# Tuning an antibody Fv against a Spizellomyces glutaredoxin domain-containing protein

The starting design is an antibody Fv set against helices and loops of a glutaredoxin domain-containing protein from Spizellomyces. All structures and binding effects here are computed, not measured.

Target: MAARYTLYHHPTCSKSINALTHLQTRLQPTSFNAVIYTTTPPTAQTLKEVFALLPKTQLPTAVRPDECSEAERAQVQNGSVDDVVDVVMVDIVKRLQRPILVDWIAGKAAVGRPMDQILELLEENKE

Starting Fv, numbered sequentially along each chain: VH: EVHLVESGGGLVQPGRSLRLSCAASGFTLSAYFMHWVRQAPGKGLEWVSDISPVNGLTGYADSVKGRFTVSRDNAKNSLYLQMNSLRGEDTAIYYCAKGQDSSSDISYPAMDVWGQGTTVTVSS VL: DIQMTQSPILLSASVGDRVTITCRASQSISRYLNWYQQRTNGSPRLLIYAASRLHSGVPSRFSGSGSGTDFTLTINSLQPDDEADYYCQQDVLLPPYTFGAGTRLEIK

The heavy chain covers the target's Q24 to S31 stretch, while the light chain lies along its D116 to E123 helix. Both meet at target R26 and reach the tail at K126.

## 1. Heavy-chain S52N, light-chain R31K and L93G

Heavy-chain S52 hydrogen-bonds to the backbone of target T25. Light-chain R31 forms a salt bridge with target E120, and L93 rests on target H22 and L119. The model predicts essentially unaltered binding, so the start remains the running best.

N52 and G93 retain their positions' hydrogen bonds, but the salt bridge and leucine packing go. Either those matter little, or a new backbone bond from heavy-chain D105 to target Q28 compensates.

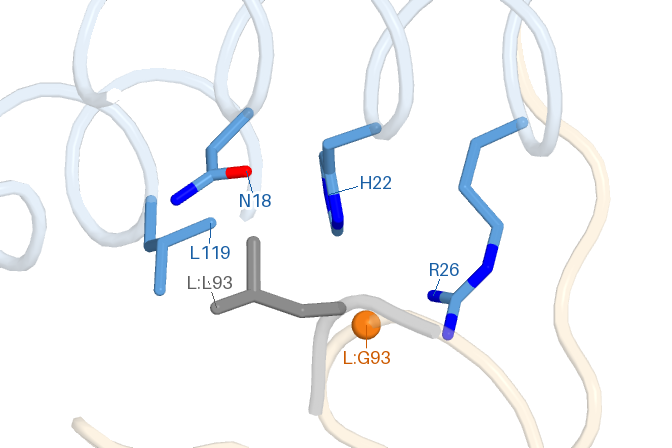
Light-chain L93G near target H22, R26 and L119, with the old side chain gray, the new orange and target residues blue. In every panel, a dashed line is a polar contact in that particular model; the text goes by what most predictions agree on, which may be fewer bonds.

## 2. Heavy-chain F33Y

Heavy-chain F33 lies against target R26. The variant is predicted to be a much looser binder than the running best and is dropped.

The model cannot place it reliably. Only a hydroxyl is added, so the ring tip may lack room or a polar partner.

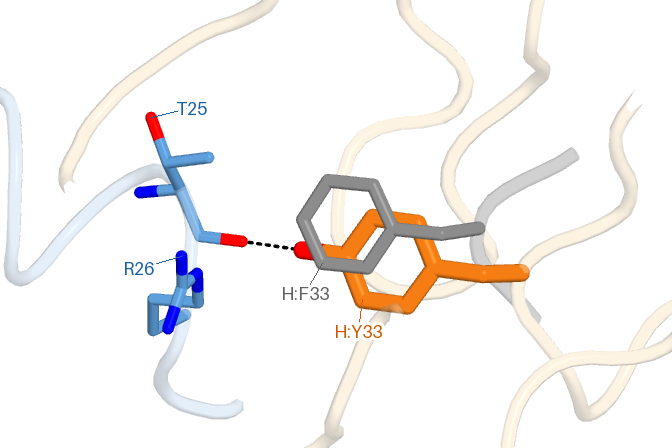
Heavy-chain F33Y beside target T25 and R26.

## 3. Heavy-chain Y108W, light-chain R31Q and R53I

Heavy-chain Y108 contacts target K126, while light-chain R31 and R53 reach target E120 and the K126–E127 tail, respectively. This combination is expected to grip far less firmly and is discarded.

No dependable complex emerges. Removing two positive charges near target glutamates could hurt, as could the larger ring.

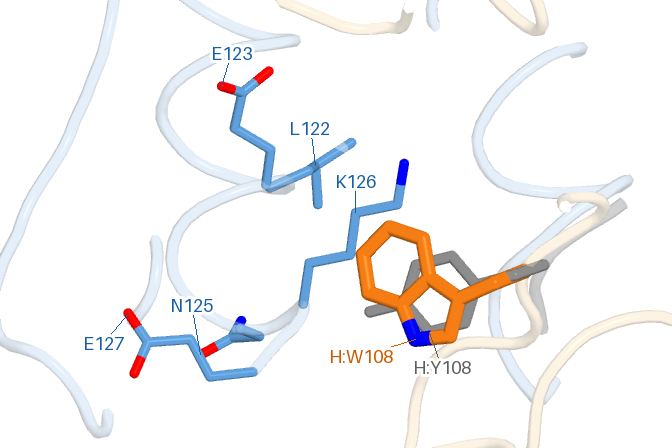
Heavy-chain Y108W near target E123, K126 and E127.

## 4. Light-chain R53K and Y97M

Light-chain R53 bonds to the backbone of target K126 and touches E127, while light-chain Y97 hydrogen-bonds to target R26. The variant engages about as strongly in the model, and the running best stands.

K53 preserves the backbone bond, but M97 finds no lasting partner. The tyrosine's bond appears dispensable here.

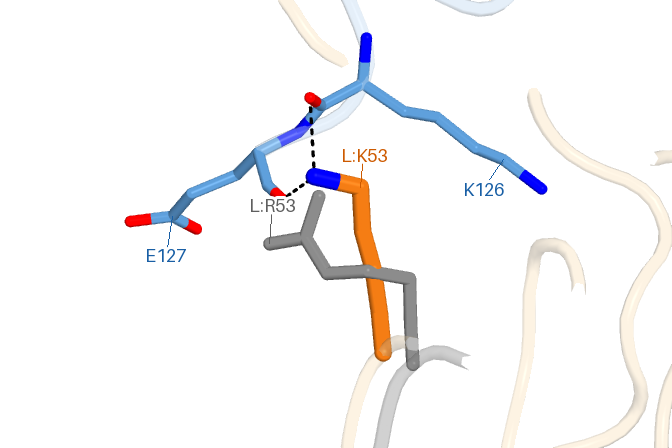
Light-chain R53K beside target K126 and E127.

## 5. Light-chain Y32E and Y97I

Light-chain Y32 spans target H22, L119 and E123, and light-chain Y97 bonds to target R26. The model reports severely impaired binding, so neither change stays.

The pose is uncertain. I suspect Y32E, which replaces a broad ring with a negative charge near target E123, but isoleucine is not tested separately.

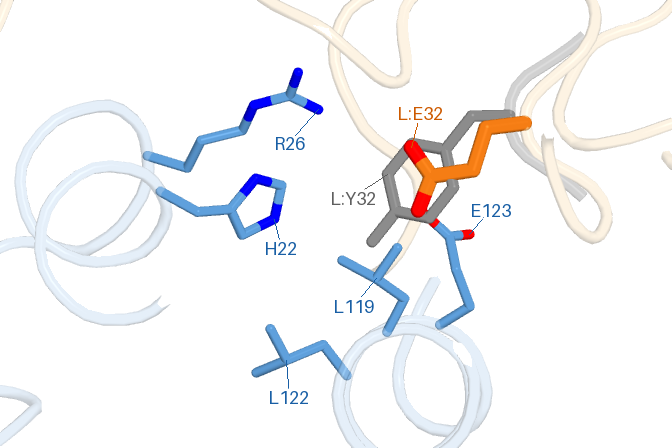
Light-chain Y32E, overlaid on the earlier pose, near target H22, L119 and E123.

## 6. Heavy-chain N55L and D105A

Heavy-chain N55 hydrogen-bonds to the backbone of target Q24, and heavy-chain D105 to target S31. The result is a far looser predicted binder, which is set aside.

There is no trustworthy pose to inspect. Both replacements remove hydrogen-bonding groups, perhaps without adding useful packing.

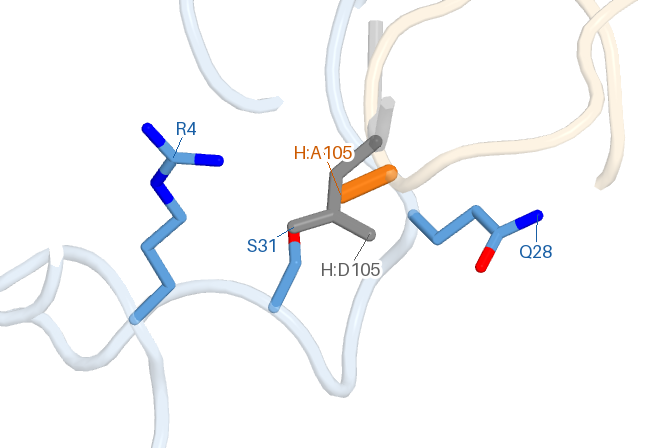
Heavy-chain D105A near target R4, Q28 and S31.

## 7. Heavy-chain P109M

Heavy-chain P109 sits against target R26. Methionine here yields a much weaker modelled grip, so proline stays.

The complex is poorly defined. Proline's rigid ring may hold CDR-H3 in shape around the arginine, which a flexible side chain would do less well.

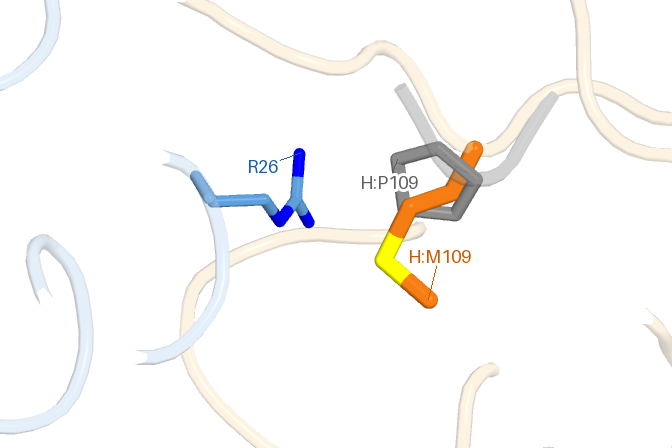
Heavy-chain P109M beside target R26.

## 8. Heavy-chain P109W and light-chain L93H

Heavy-chain P109 and light-chain L93 both contact target R26, with L93 also covering target H22 and L119. The variant is predicted to engage far less strongly and is dropped.

Again the placement is unreliable. Losing proline could explain this, leaving histidine's effect unknown.

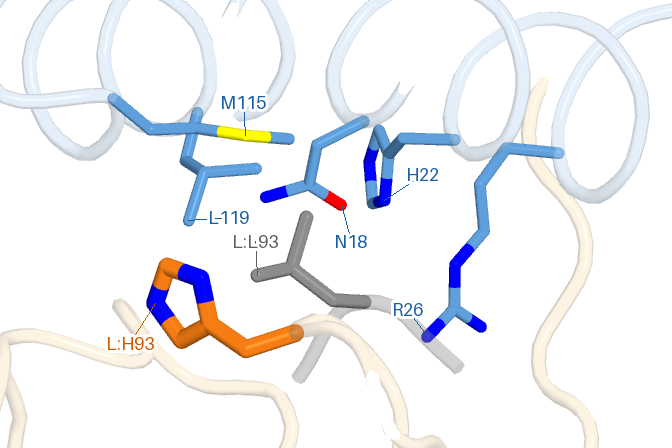
Light-chain L93H near target H22, R26 and L119.

## 9. Heavy-chain D105Y and S107L, light-chain R53K

Heavy-chain D105 bonds to target S31, heavy-chain S107 pairs backbones with target R26, and light-chain R53 holds the target's tail. The model predicts improved binding, making this the running best.

Y105 spreads across target R4, S31 and I105 and pairs backbones with Q28. L107 keeps the backbone bond and adds packing on target R26 and L27, while K53 has no stable contact. The larger heavy-chain side chains probably help by burying more surface, though none is tested alone.

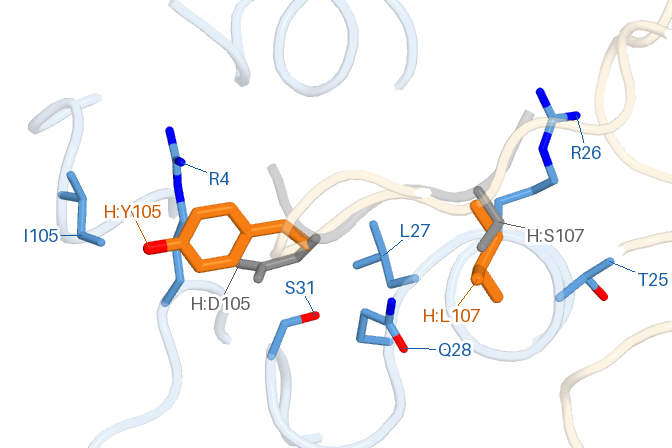
Heavy-chain D105Y and S107L near target R4, R26, L27, Q28, S31 and I105.

## 10. Heavy-chain V54Y

Heavy-chain V54 now rests on target P29. The tyrosine variant is a tighter predicted binder and becomes the running best.

Y54 meets the same proline, and aromatic rings often stack well on proline, a plausible reason for the gain. Heavy-chain L107 also picks up target Q28, although a few contacts fade elsewhere.

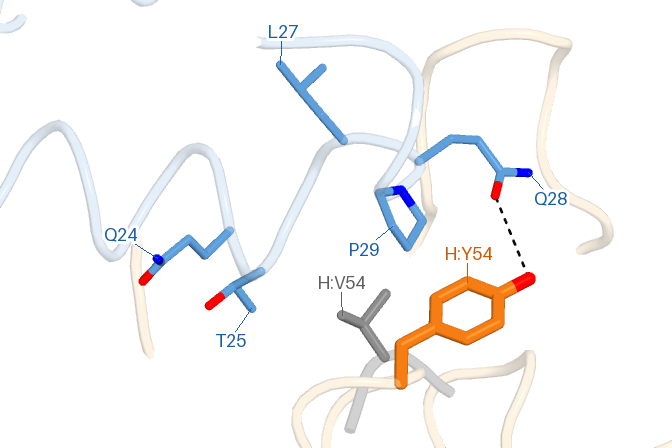
Heavy-chain V54Y near target L27, Q28 and P29.

## 11. Heavy-chain S103I and P109Q

The backbone of heavy-chain S103 bonds to target Q28, and heavy-chain P109 flanks target R26. The pair gives a far weaker computed grip and is discarded.

No convincing pose results. This fits the earlier proline replacements, although isoleucine may contribute.

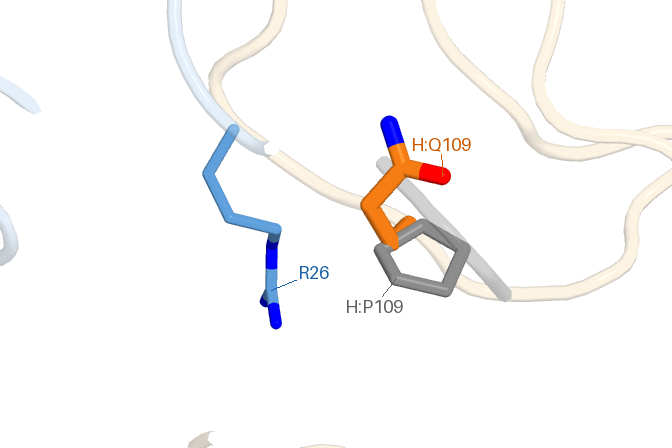
Heavy-chain P109Q, overlaid on the earlier pose, beside target R26.

## 12. Light-chain S30V and R31K

Light-chain S30 only grazes target E120 and E123, while light-chain R31 now forms a salt bridge and backbone bond with target E123. The variant engages more strongly in the model, and both changes carry forward.

V30 packs on target E120, and K31 rests on E123 without the salt bridge. Close fit against this helix may matter more than charge pairing.

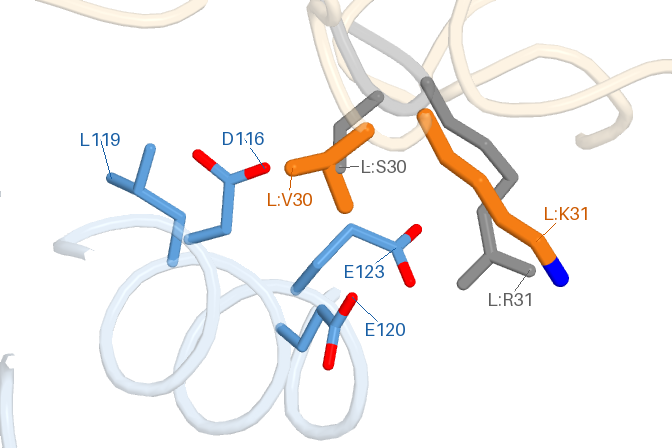
Light-chain S30V and R31K along target D116, L119, E120 and E123.

## 13. Heavy-chain S52N and I106L

Heavy-chain S52 brushes target T25, and heavy-chain I106 loosely borders several target residues, including L27 and L122. The model predicts sharply impaired binding, so the running best stands.

N52 bonds to the backbone of target T25, and L106 packs on target R26 and K126. However, heavy-chain S102 and S103 lose their bonds to target Q28, and heavy-chain F33 leaves T25. These shifts do not clearly explain so large a drop.

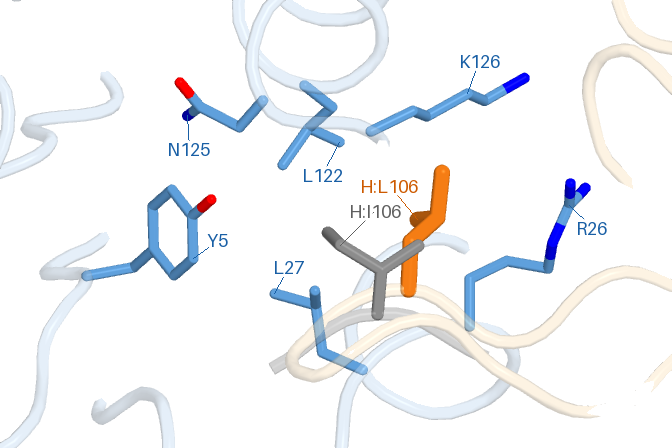
Heavy-chain I106L near target R26, L27, L122 and K126.

## 14. Heavy-chain L107I and Y108F

Heavy-chain L107 covers target R26 to Q28, while heavy-chain Y108 touches target K126 and hydrogen-bonds to the E127 backbone. This is a much looser predicted binder and is not kept.

I107 retains the same partners, and F108 loses only the hydrogen bond. That loss, or isoleucine's branching near the backbone, could matter, but the contacts look too similar to settle it.

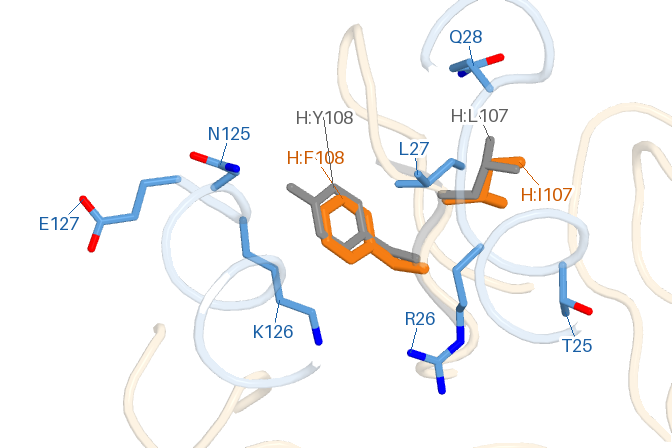
Heavy-chain L107I and Y108F near target R26, L27, Q28, K126 and E127.

## 15. Heavy-chain S104R, light-chain L94R and Y97T

Heavy-chain S104 skims target Q28. Light-chain L94 lies on target T21 and T25, and Y97 just reaches target R26. The combination is expected to grip far less firmly and is dropped.

Its position is unresolved. Two added arginines might crowd the interface or repel target R4 and R26.

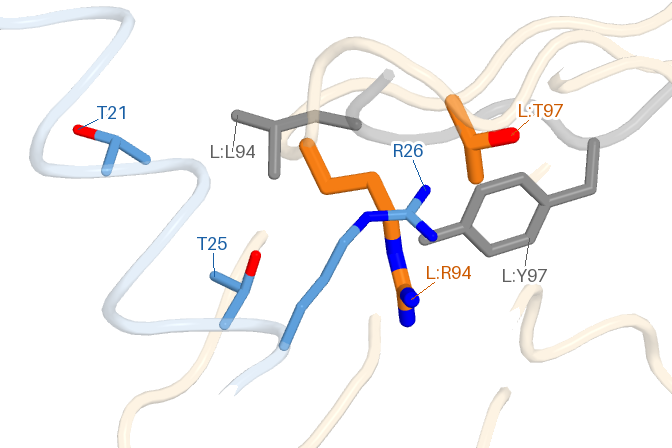
Light-chain L94R and Y97T near target T21, T25 and R26.

## 16. Heavy-chain I106L and Y108D

Heavy-chain I106 makes only glancing contacts, and heavy-chain Y108 holds target K126 and E127. The variant is predicted to engage more strongly and becomes the running best.

D108 forms a salt bridge with target K126, L106 packs on target N125 and K126, and heavy-chain S102 switches from target Q28 to the tail. Since I106L also appears in design 13, its value may depend on its partners, with the new charge pair plausibly anchoring this arrangement.

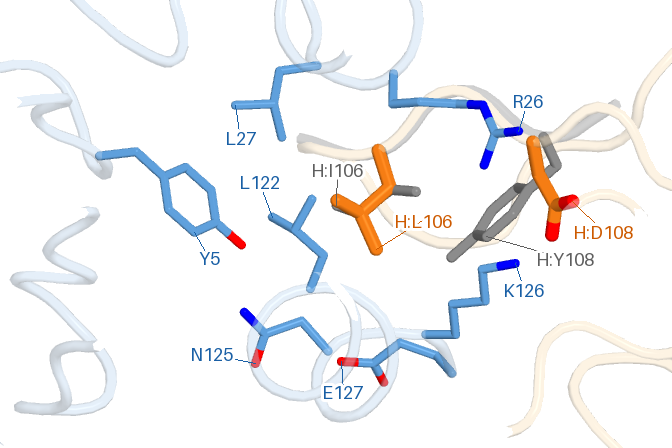
Heavy-chain I106L and Y108D near target N125, K126 and E127.

## 17. Heavy-chain F33S and D108T, light-chain Y49R

Heavy-chain F33 covers target T25 and R26, heavy-chain D108 pairs with target K126, and light-chain Y49 bonds to the backbone of target E127. The model predicts greatly impaired binding, and the changes are discarded.

S33 and R49 make no persistent contact, and T108 hardly reaches the lysine. Losing aromatic packing and tail contacts together probably explains the drop.

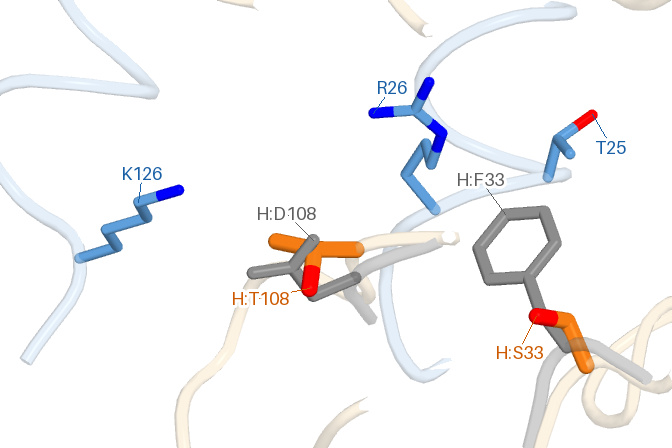
Heavy-chain F33S and D108T near target T25, R26 and K126.

## What this target wants

Design 16 is best overall, with a confidently modelled interface and far better predicted binding than the start. It carries heavy-chain V54Y, D105Y, I106L, S107L and Y108D, plus light-chain S30V, R31K and R53K.

Final Fv: VH: EVHLVESGGGLVQPGRSLRLSCAASGFTLSAYFMHWVRQAPGKGLEWVSDISPYNGLTGYADSVKGRFTVSRDNAKNSLYLQMNSLRGEDTAIYYCAKGQDSSSYLLDPAMDVWGQGTTVTVSS VL: DIQMTQSPILLSASVGDRVTITCRASQSIVKYLNWYQQRTNGSPRLLIYAASKLHSGVPSRFSGSGSGTDFTLTINSLQPDDEADYYCQQDVLLPPYTFGAGTRLEIK

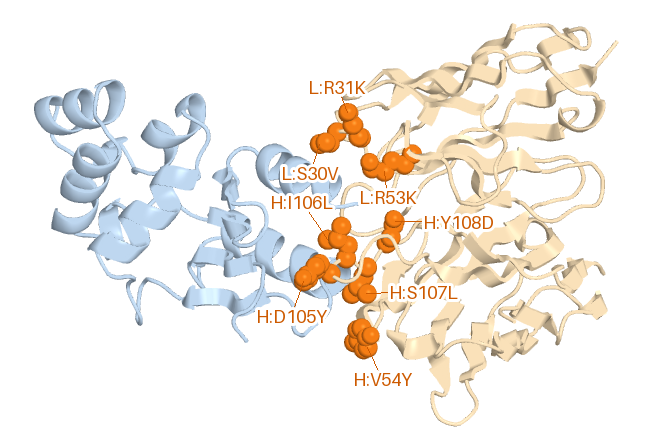
The final complex, with the target pale blue, the binder pale orange and changed side chains as orange spheres.

The predictions favor enclosing target R26 with heavy-chain F33, L107 and P109, supported by backbone bonds from light-chain D91 and L93. Nearby, they favor aromatic rings: heavy-chain Y54 on target P29, and Y105 across target R4, S31 and I105.

At the tail, the preferred pairing is nonpolar heavy-chain L106 and acidic D108 against target K126. Along the D116 to E123 helix, it is packing from light-chain V30, K31 and Y32. Most of these preferences come from combined changes.

The predictions argue most clearly against replacing heavy-chain P109 or F33, and more tentatively against an acid at light-chain 32 or arginines at heavy-chain 104 and light-chain 94. Even conservative swaps can be costly in the model.